Interviewer: What is the target, and what are the two starting sequences?

Designer: It is a DUF2533 family protein from Ammoniphilus, and the stretch used here may be only one domain of it. The binder is a nanobody of 116 residues, numbered straight along the chain rather than by an antibody scheme.

Interviewer: Here is the target sequence: MSVHHEISKKVNQTVSLVESYKNLDRKREQEISKVLEKAKNGEEYSVEAINKVTEEINQFALKHHLPTRKRVTKQMVLDLVSQN
And here is the starting nanobody: QVQLQESGGGLVQAGGSLRLSCAASGNISRITVMGWYRQAPGKEREFVAGISPSLTTYADSVKGRFTISRDNAKNTVYLQMNSLKPEDTAVYYCAAKLEYSSSNYWGQGTQVTVSS

Co-folded model of the target and the binder:
Amino acid sequence: MSVHHEISKKVNQTVSLVESYKNLDRKREQEISKVLEKAKNGEEYSVEAINKVTEEINQFALKHHLPTRKRVTKQMVLDLVSQN
Amino acid sequence: QVQLQESGGGLVQAGGSLRLSCAASGNISRITVMGWYRQAPGKEREFVAGISPSLTTYADSVKGRFTISRDNAKNTVYLQMNSLKPEDTAVYYCAAKLEYSSSNYWGQGTQVTVSS
């Protein structure tokens, strides 16, 4: 019955990887939201915190064969703020 | 369309060093992360090291012995391999990921053989 045990172990490992990836993605979204709020209020901001998380995601993606994320630029922030 | 070309493999005695190179060409502006994998005969490819603009990562088995680096002007990633062991014998593959890609682009590989 080692096949059943090995299948269960692989499923648990995959779920843990997906949860870790989702947590990084949520962290990136939180950093984006902070920057958008500052930009809407005319405050100074930087995209560095966002892109540190972007790199963490992309390193994780390379290691585990997952999708990467695009770096955020100040122009992208300006474009999003100007849509409204 | 990204092309990756590895070089620098060879035969080396245990305890020795080699430096691998991976030159990237084509639509390289969309590359988000690059790295190295290796594959020993009869085994699956395994992660060795990854590099992005400000971060590097390593497999536990190579930490302290291998160093990944990048020359942005040449679009080239390097793997400095020190204190080589027979278990480091493998074909070493350069890997790159584009934006939002789940799949890696791969080079053809370069053989590293460590003799005791």

Interviewer: What does the site look like?

Designer: It is the end of a target helix plus the loop after it. The helix offers K52, E55, E56, N58, Q59, A61, L62 and K63: acidic and polar groups beside a small greasy patch. The loop, H65 to R71, ends in three basic residues, R69, K70 and R71. In the starting model, the binder's CDR2 (S52 to T57) lies along target E55 and Q59. Its V33, Y37 and F47 sit around target L62, and CDR3 (K97 to Y100) follows the loop.

Interviewer: How solid is all this?

Designer: Structures and outcomes alike are computed; no experiment has checked any of them. Each step is compared with the parent, the best design so far.

Interviewer: The first step is V33->Y, in CDR1. What does V33 do?

Designer: V33 is a compact, greasy side chain packed against target N58, Q59 and L62. With tyrosine, predicted affinity falls steeply, and the parent stays. The model no longer places the binder with confidence, so there are no new contacts to read. A likely reason is size: a large aromatic ring may not fit where valine does.

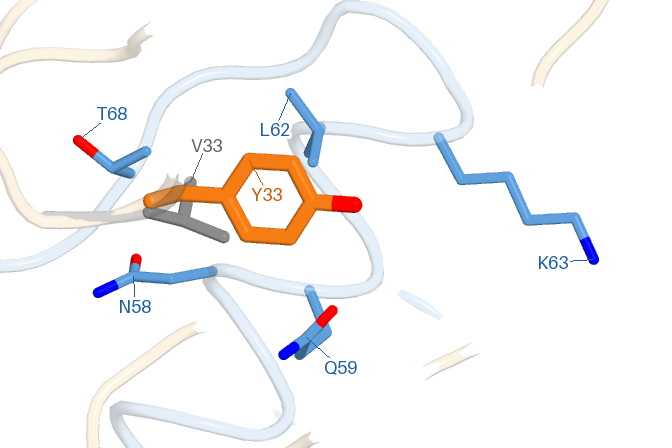
V33->Y laid onto the parent's pose, with the old side chain gray, the new one orange and target residues N58, Q59, L62, K63 and T68 blue. Dashes in these pictures mark polar contacts in a single prediction; the text goes by what most predictions agree on, which may be fewer bonds.

Interviewer: Next is S101->K, in CDR3. What is serine doing there?

Designer: Very little: S101 only grazes target L66, P67 and T68. The lysine scores level with the parent in the prediction, so the parent is kept. K101 makes the same faint contacts, which probably leaves its added charge little to act on.

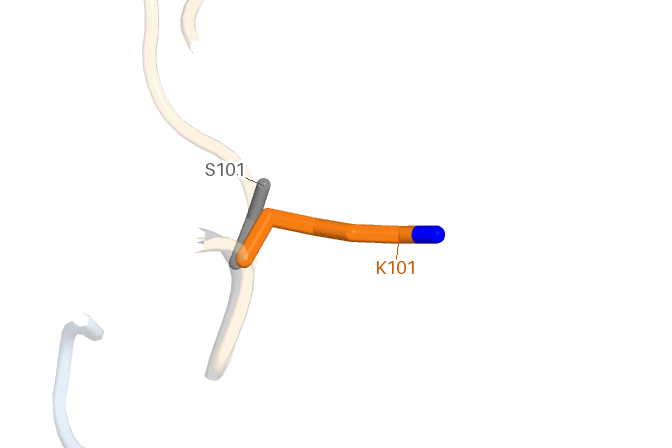
S101->K in close-up, where no target residue is near enough to be drawn.

Interviewer: The following step pairs S54->A in CDR2 with E99->Y in CDR3. What do the old residues touch?

Designer: S54 hydrogen-bonds target E55 through both its backbone and its side chain, while E99 packs against target K70. The pair comes out behind in the prediction, and the parent stays. A54 keeps only the backbone bond, and Y99 still packs on K70. Alanine has no hydroxyl to bond with, and tyrosine lacks glutamate's negative charge beside a lysine. Either loss could plausibly matter, but the step cannot separate them.

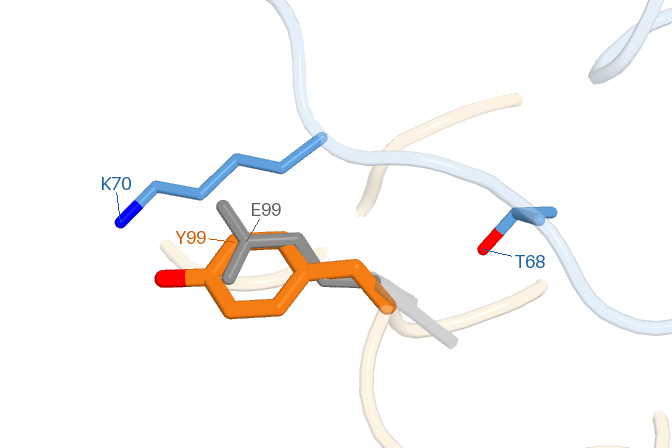
E99->Y in close-up, with target T68 and K70.

Interviewer: Now S52->T, also in CDR2. What does S52 contribute?

Designer: It hydrogen-bonds target E55 and Q59 and packs on E55. With threonine the modelled interaction gets stronger, so this design becomes the new parent. T52 keeps both hydrogen bonds and now packs on Q59 as well, though V33 loses its own contact there. Threonine keeps the hydroxyl and adds a methyl group, which probably accounts for the extra packing.

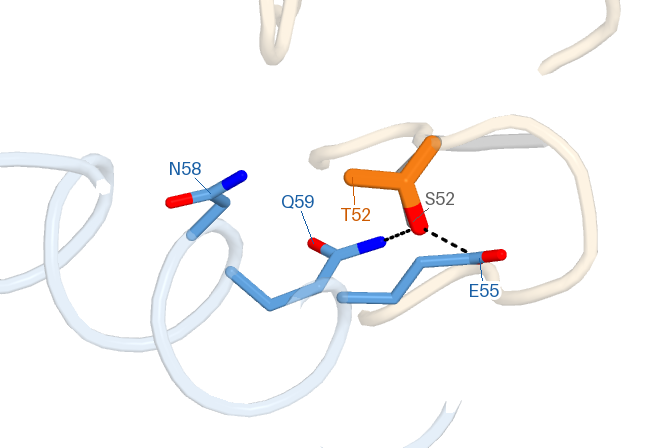
S52->T in close-up, with target E55, N58 and Q59.

Interviewer: With T52 in place, the next step joins Y100->F and S101->G. What is at stake in CDR3?

Designer: Y100 has a backbone hydrogen bond to target T68 and packs on K70; S101 shares a backbone-to-backbone bond with T68. Together the mutations leave predicted affinity about where it was, and the parent is unchanged. F100 keeps its backbone bond but loses the K70 packing, and G101 is left with only faint contacts. Why those losses cost nothing is not clear from the contacts.

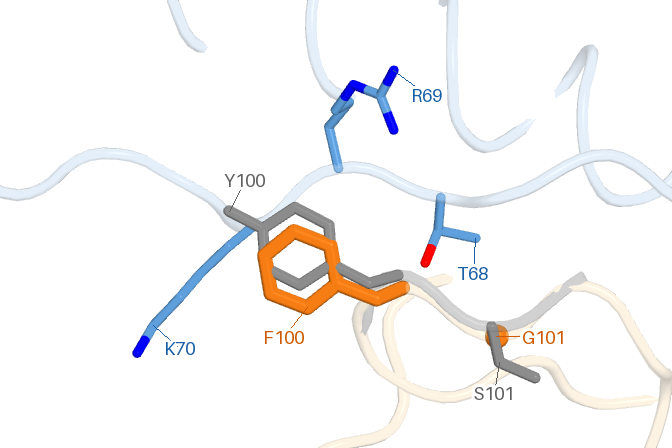
Y100->F and S101->G in close-up, with target T68, R69 and K70.

Interviewer: Then T32->V in CDR1 comes together with S102->A in CDR3. What do those two touch?

Designer: T32 packs on target T68, and S102 on target P67. The double mutant scores above the parent in the prediction and replaces it. V32 now reaches N58 as well as T68, while A102 still packs on P67. Both changes swap a polar side chain for a greasier one, which may suit these packing contacts, but the gain cannot be assigned to either one.

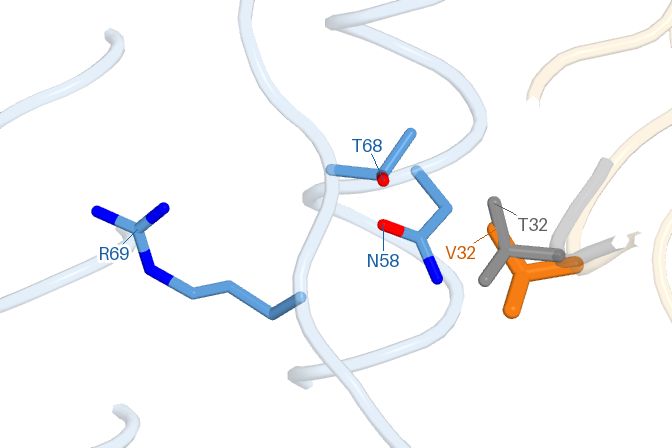
T32->V in close-up, with target N58, T68 and R69.

Interviewer: The next step brings P53->R and T57->S, both in CDR2. What are the old roles?

Designer: P53 packs on target E55; T57 hydrogen-bonds target Q59 and packs on it. The prediction sees no real difference, so the parent holds. R53 trades the proline's packing for a backbone bond to E55 and lies against target R71, a like charge. S57 keeps its hydrogen bond but not its packing, and Y100 picks up contacts with T68 and R69. Gains and losses may simply offset each other.

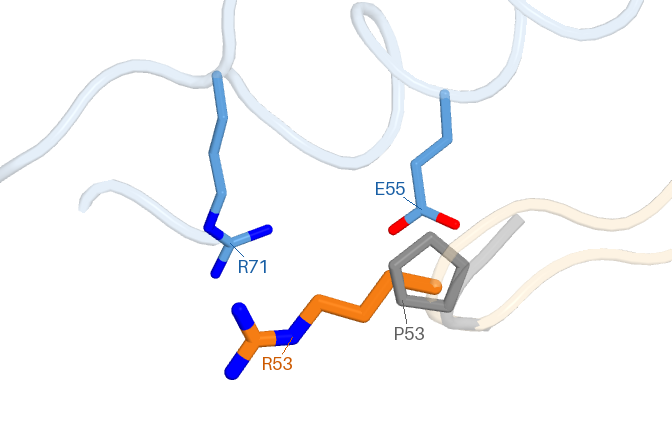
P53->R in close-up, with target E55 and R71.

Interviewer: What about L55->Q in CDR2, made along with Y100->F?

Designer: L55 bonds target E55 and Q59 through its backbone and packs on E55 and E56. Y100 has its backbone bond to T68 and its packing on K70. Predicted binding is essentially unchanged, and the parent remains. Q55 keeps the backbone bonds, loses E56, and gains a side-chain bond to the backbone of target K52; F100 keeps both of its contacts. Glutamine's polar end may make up for the lost greasy packing.

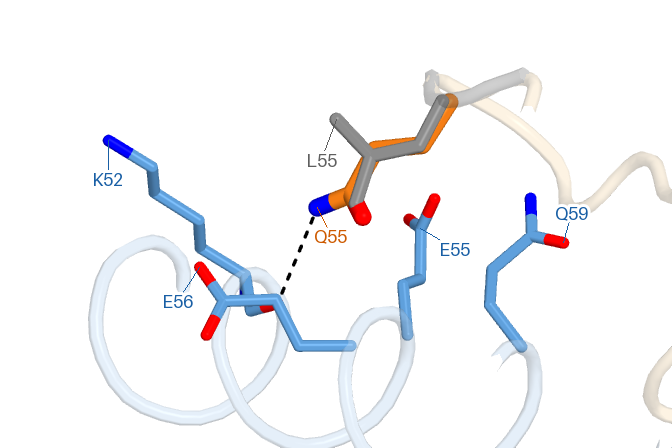
L55->Q in close-up, with target K52, E55, E56 and Q59.

Interviewer: Next comes A95->M, at the start of CDR3. Does A95 touch much?

Designer: Hardly anything beyond a faint brush with target L62. Even so, methionine is predicted to diminish binding severely, and the parent stays. M95 itself touches no more than alanine did, but contacts shift around it: V32 loses N58, Y37 loses its bond to the backbone of K63, and T52 swaps E55 packing for N58. The longer side chain may be disturbing its neighbours, though the contacts don't fully explain so large a drop.

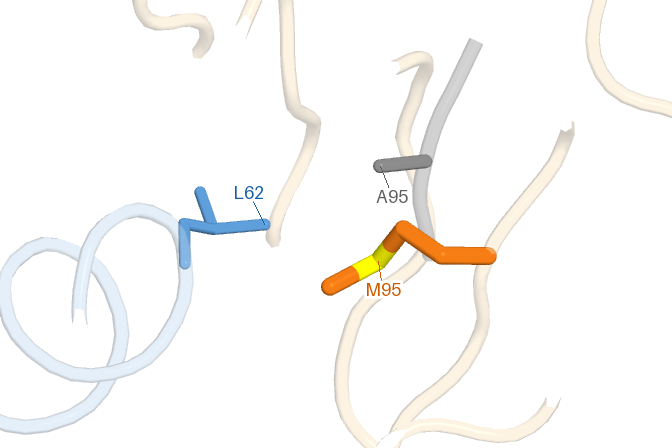
A95->M in close-up, with target L62.

Interviewer: The next pair is S54->T in CDR2 and L98->T in CDR3. What do they start from?

Designer: S54 has its backbone and side-chain bonds to target E55, and L98 has a backbone bond to target T68. The two score on a par with the parent in the prediction, which is retained. T54 keeps its bonds, adds one to K52 and packs on E55; T98 keeps its backbone bond. That bond does not rely on leucine's side chain, which may be why threonine is tolerated there.

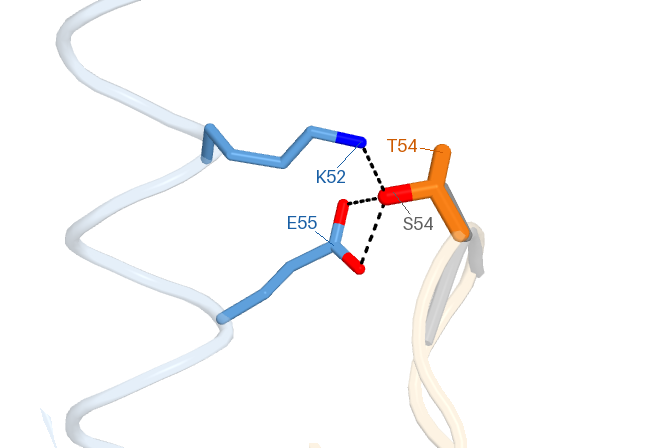
S54->T in close-up, with target K52 and E55.

Interviewer: Back in CDR1, the step is V32->I. What is valine holding?

Designer: It packs on target N58 and T68. With isoleucine the modelled interaction gets weaker, and the parent keeps its valine. I32 touches the same two residues, and K97 even gains packing on H65, so the contacts offer no explanation. The slightly larger side chain may fit less comfortably.

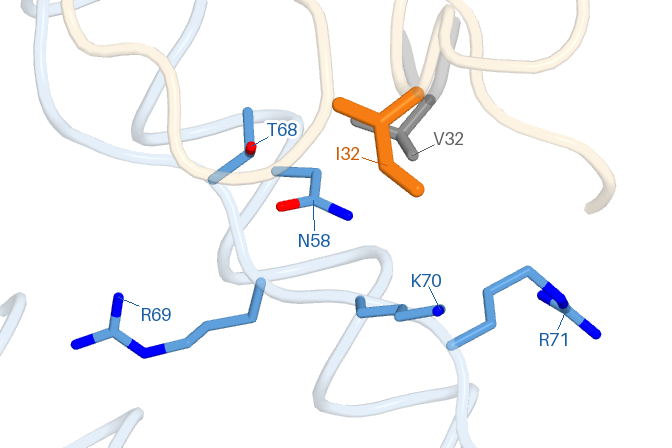
V32->I in close-up, with target N58, T68, R69, K70 and R71.

Interviewer: Next, G35->R in CDR1 is combined with L98->P in CDR3. What do the originals do?

Designer: G35 lies close to target L62 with almost no contact, and L98 supplies the backbone bond to T68. Predicted affinity drops sharply, and the parent stays. The model finds no dependable placement for this binder. Arginine brings bulk and charge near a greasy residue, and proline's backbone cannot donate a hydrogen bond; either could be to blame.

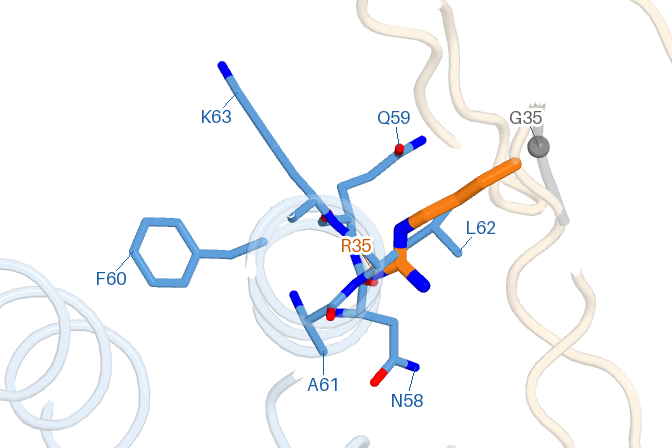
G35->R laid onto the parent's pose, with target N58, Q59, F60, A61, L62 and K63.

Interviewer: Then G50->D in CDR2 goes with A95->G in CDR3. What is there beforehand?

Designer: Two tiny residues: G50 beside target Q59 and L62, and A95 beside L62, both with only marginal contact. This pair falls far behind in the prediction, so the parent is kept. Again the binder cannot be placed reliably. A charged aspartate near L62 is a plausible cause, but the alanine-to-glycine change is not ruled out.

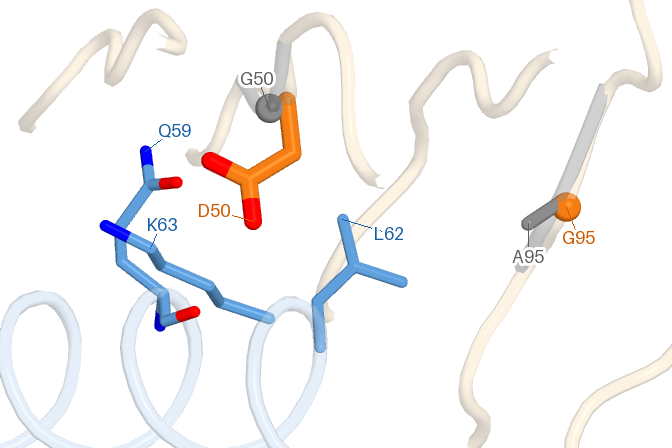
G50->D and A95->G laid onto the parent's pose, with target Q59, L62 and K63.

Interviewer: P53->R returns, this time alone. What happens to the proline's contact with target E55?

Designer: The swap neither raises nor lowers predicted affinity noticeably, and the parent stands. R53 again gives up that packing for a backbone bond to E55 and contact with R71. Placing two positive charges together probably limits what the longer side chain can add.

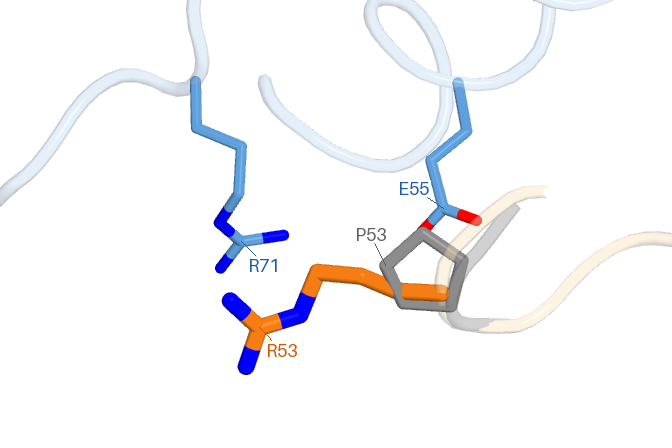
P53->R on its own in close-up, with target E55 and R71.

Interviewer: And T57->S alone, where threonine bonds to and packs on target Q59?

Designer: It is a tie with the parent in the prediction, so threonine stays. S57 keeps the hydrogen bond and loses the packing, as expected without the methyl group, while Y100 gains contact with R69. The retained bond may be what counts most here.

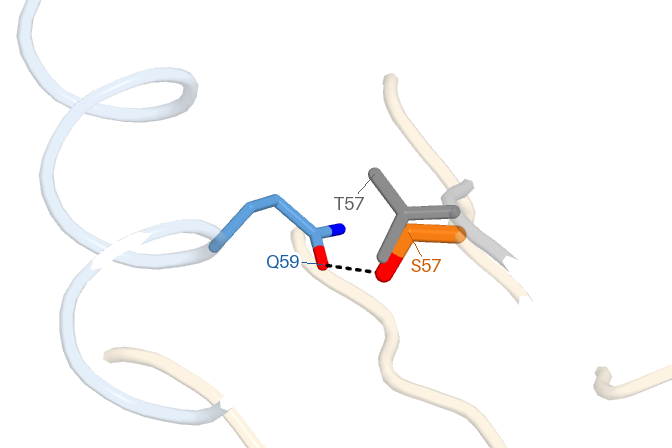
T57->S in close-up, with target Q59.

Interviewer: Last, Y100->F by itself. What does the tyrosine have to lose?

Designer: Its backbone bond to target T68 and its packing on K70. Predicted affinity barely moves, and the parent is not replaced. F100 still packs on K70, but the backbone bond is no longer seen. Tyrosine's hydroxyl seems dispensable, since phenylalanine keeps an aromatic ring in place.

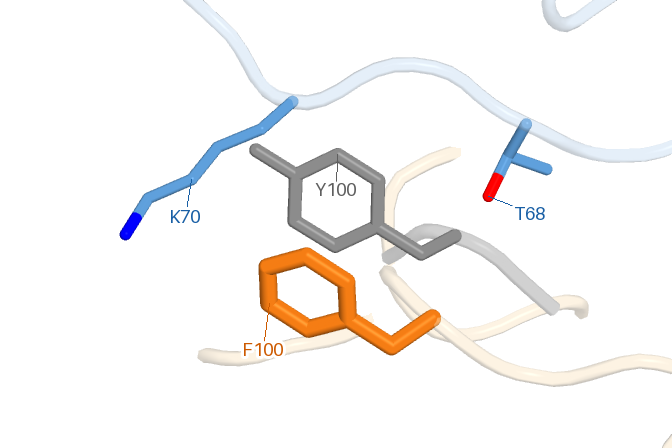
Y100->F in close-up, with target T68 and K70.

Interviewer: So which design finishes as the best?

Designer: The one carrying S52->T, T32->V and S102->A. It is predicted to bind better than the start, and its modelled interface is held with moderate confidence.

Interviewer: Here is its sequence: QVQLQESGGGLVQAGGSLRLSCAASGNISRIVVMGWYRQAPGKEREFVAGITPSLTTYADSVKGRFTISRDNAKNTVYLQMNSLKPEDTAVYYCAAKLEYSASNYWGQGTQVTVSS

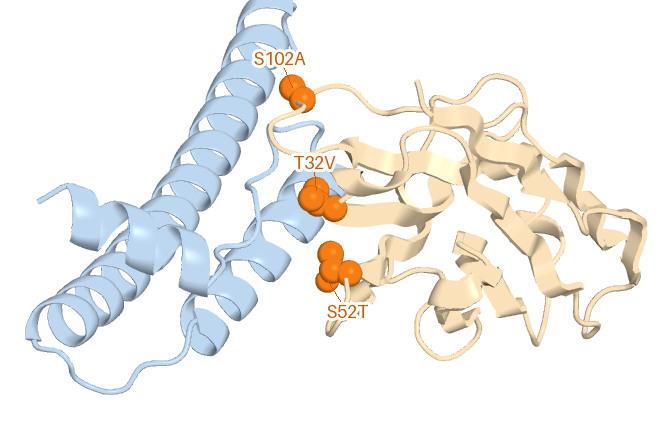
The whole final complex, target pale blue and binder pale orange, with the side chains that differ from the start as orange spheres.

Interviewer: What does this target want from a binder?

Designer: Along target E55 and Q59, the predictions favor a CDR2 with small hydroxyl side chains. Threonine beats serine at 52, while either serves at 57. At 54, serine and threonine both look acceptable; alanine appears only in a losing pair. Positions 53 and 55 tolerate quite different side chains, helped perhaps by backbone bonds to E55.

Around target L62, the predictions favor keeping things compact: valine at 33 rather than tyrosine, and alanine at 95 rather than methionine. Glycine at 35 and 50 looks safest, though both were changed only alongside another mutation. At 32, valine is preferred to isoleucine; its advantage over threonine was seen only together with alanine at 102.

Interviewer: And along the loop?

Designer: Target T68 is met largely by the binder's backbone, so 98 accepts threonine, while proline there is suspect but unproven. An aromatic at 100 is enough, and 101 is forgiving. Glutamate at 99 makes sense beside K70, but its replacement was never isolated. K97, Y37 and F47 make many of the modelled contacts and were never varied, so keeping them is the cautious choice. The main things to avoid are bulk at 33 and 95, and probably charge pushed in beside L62. Extra positive charge facing R71 seems to bring no benefit.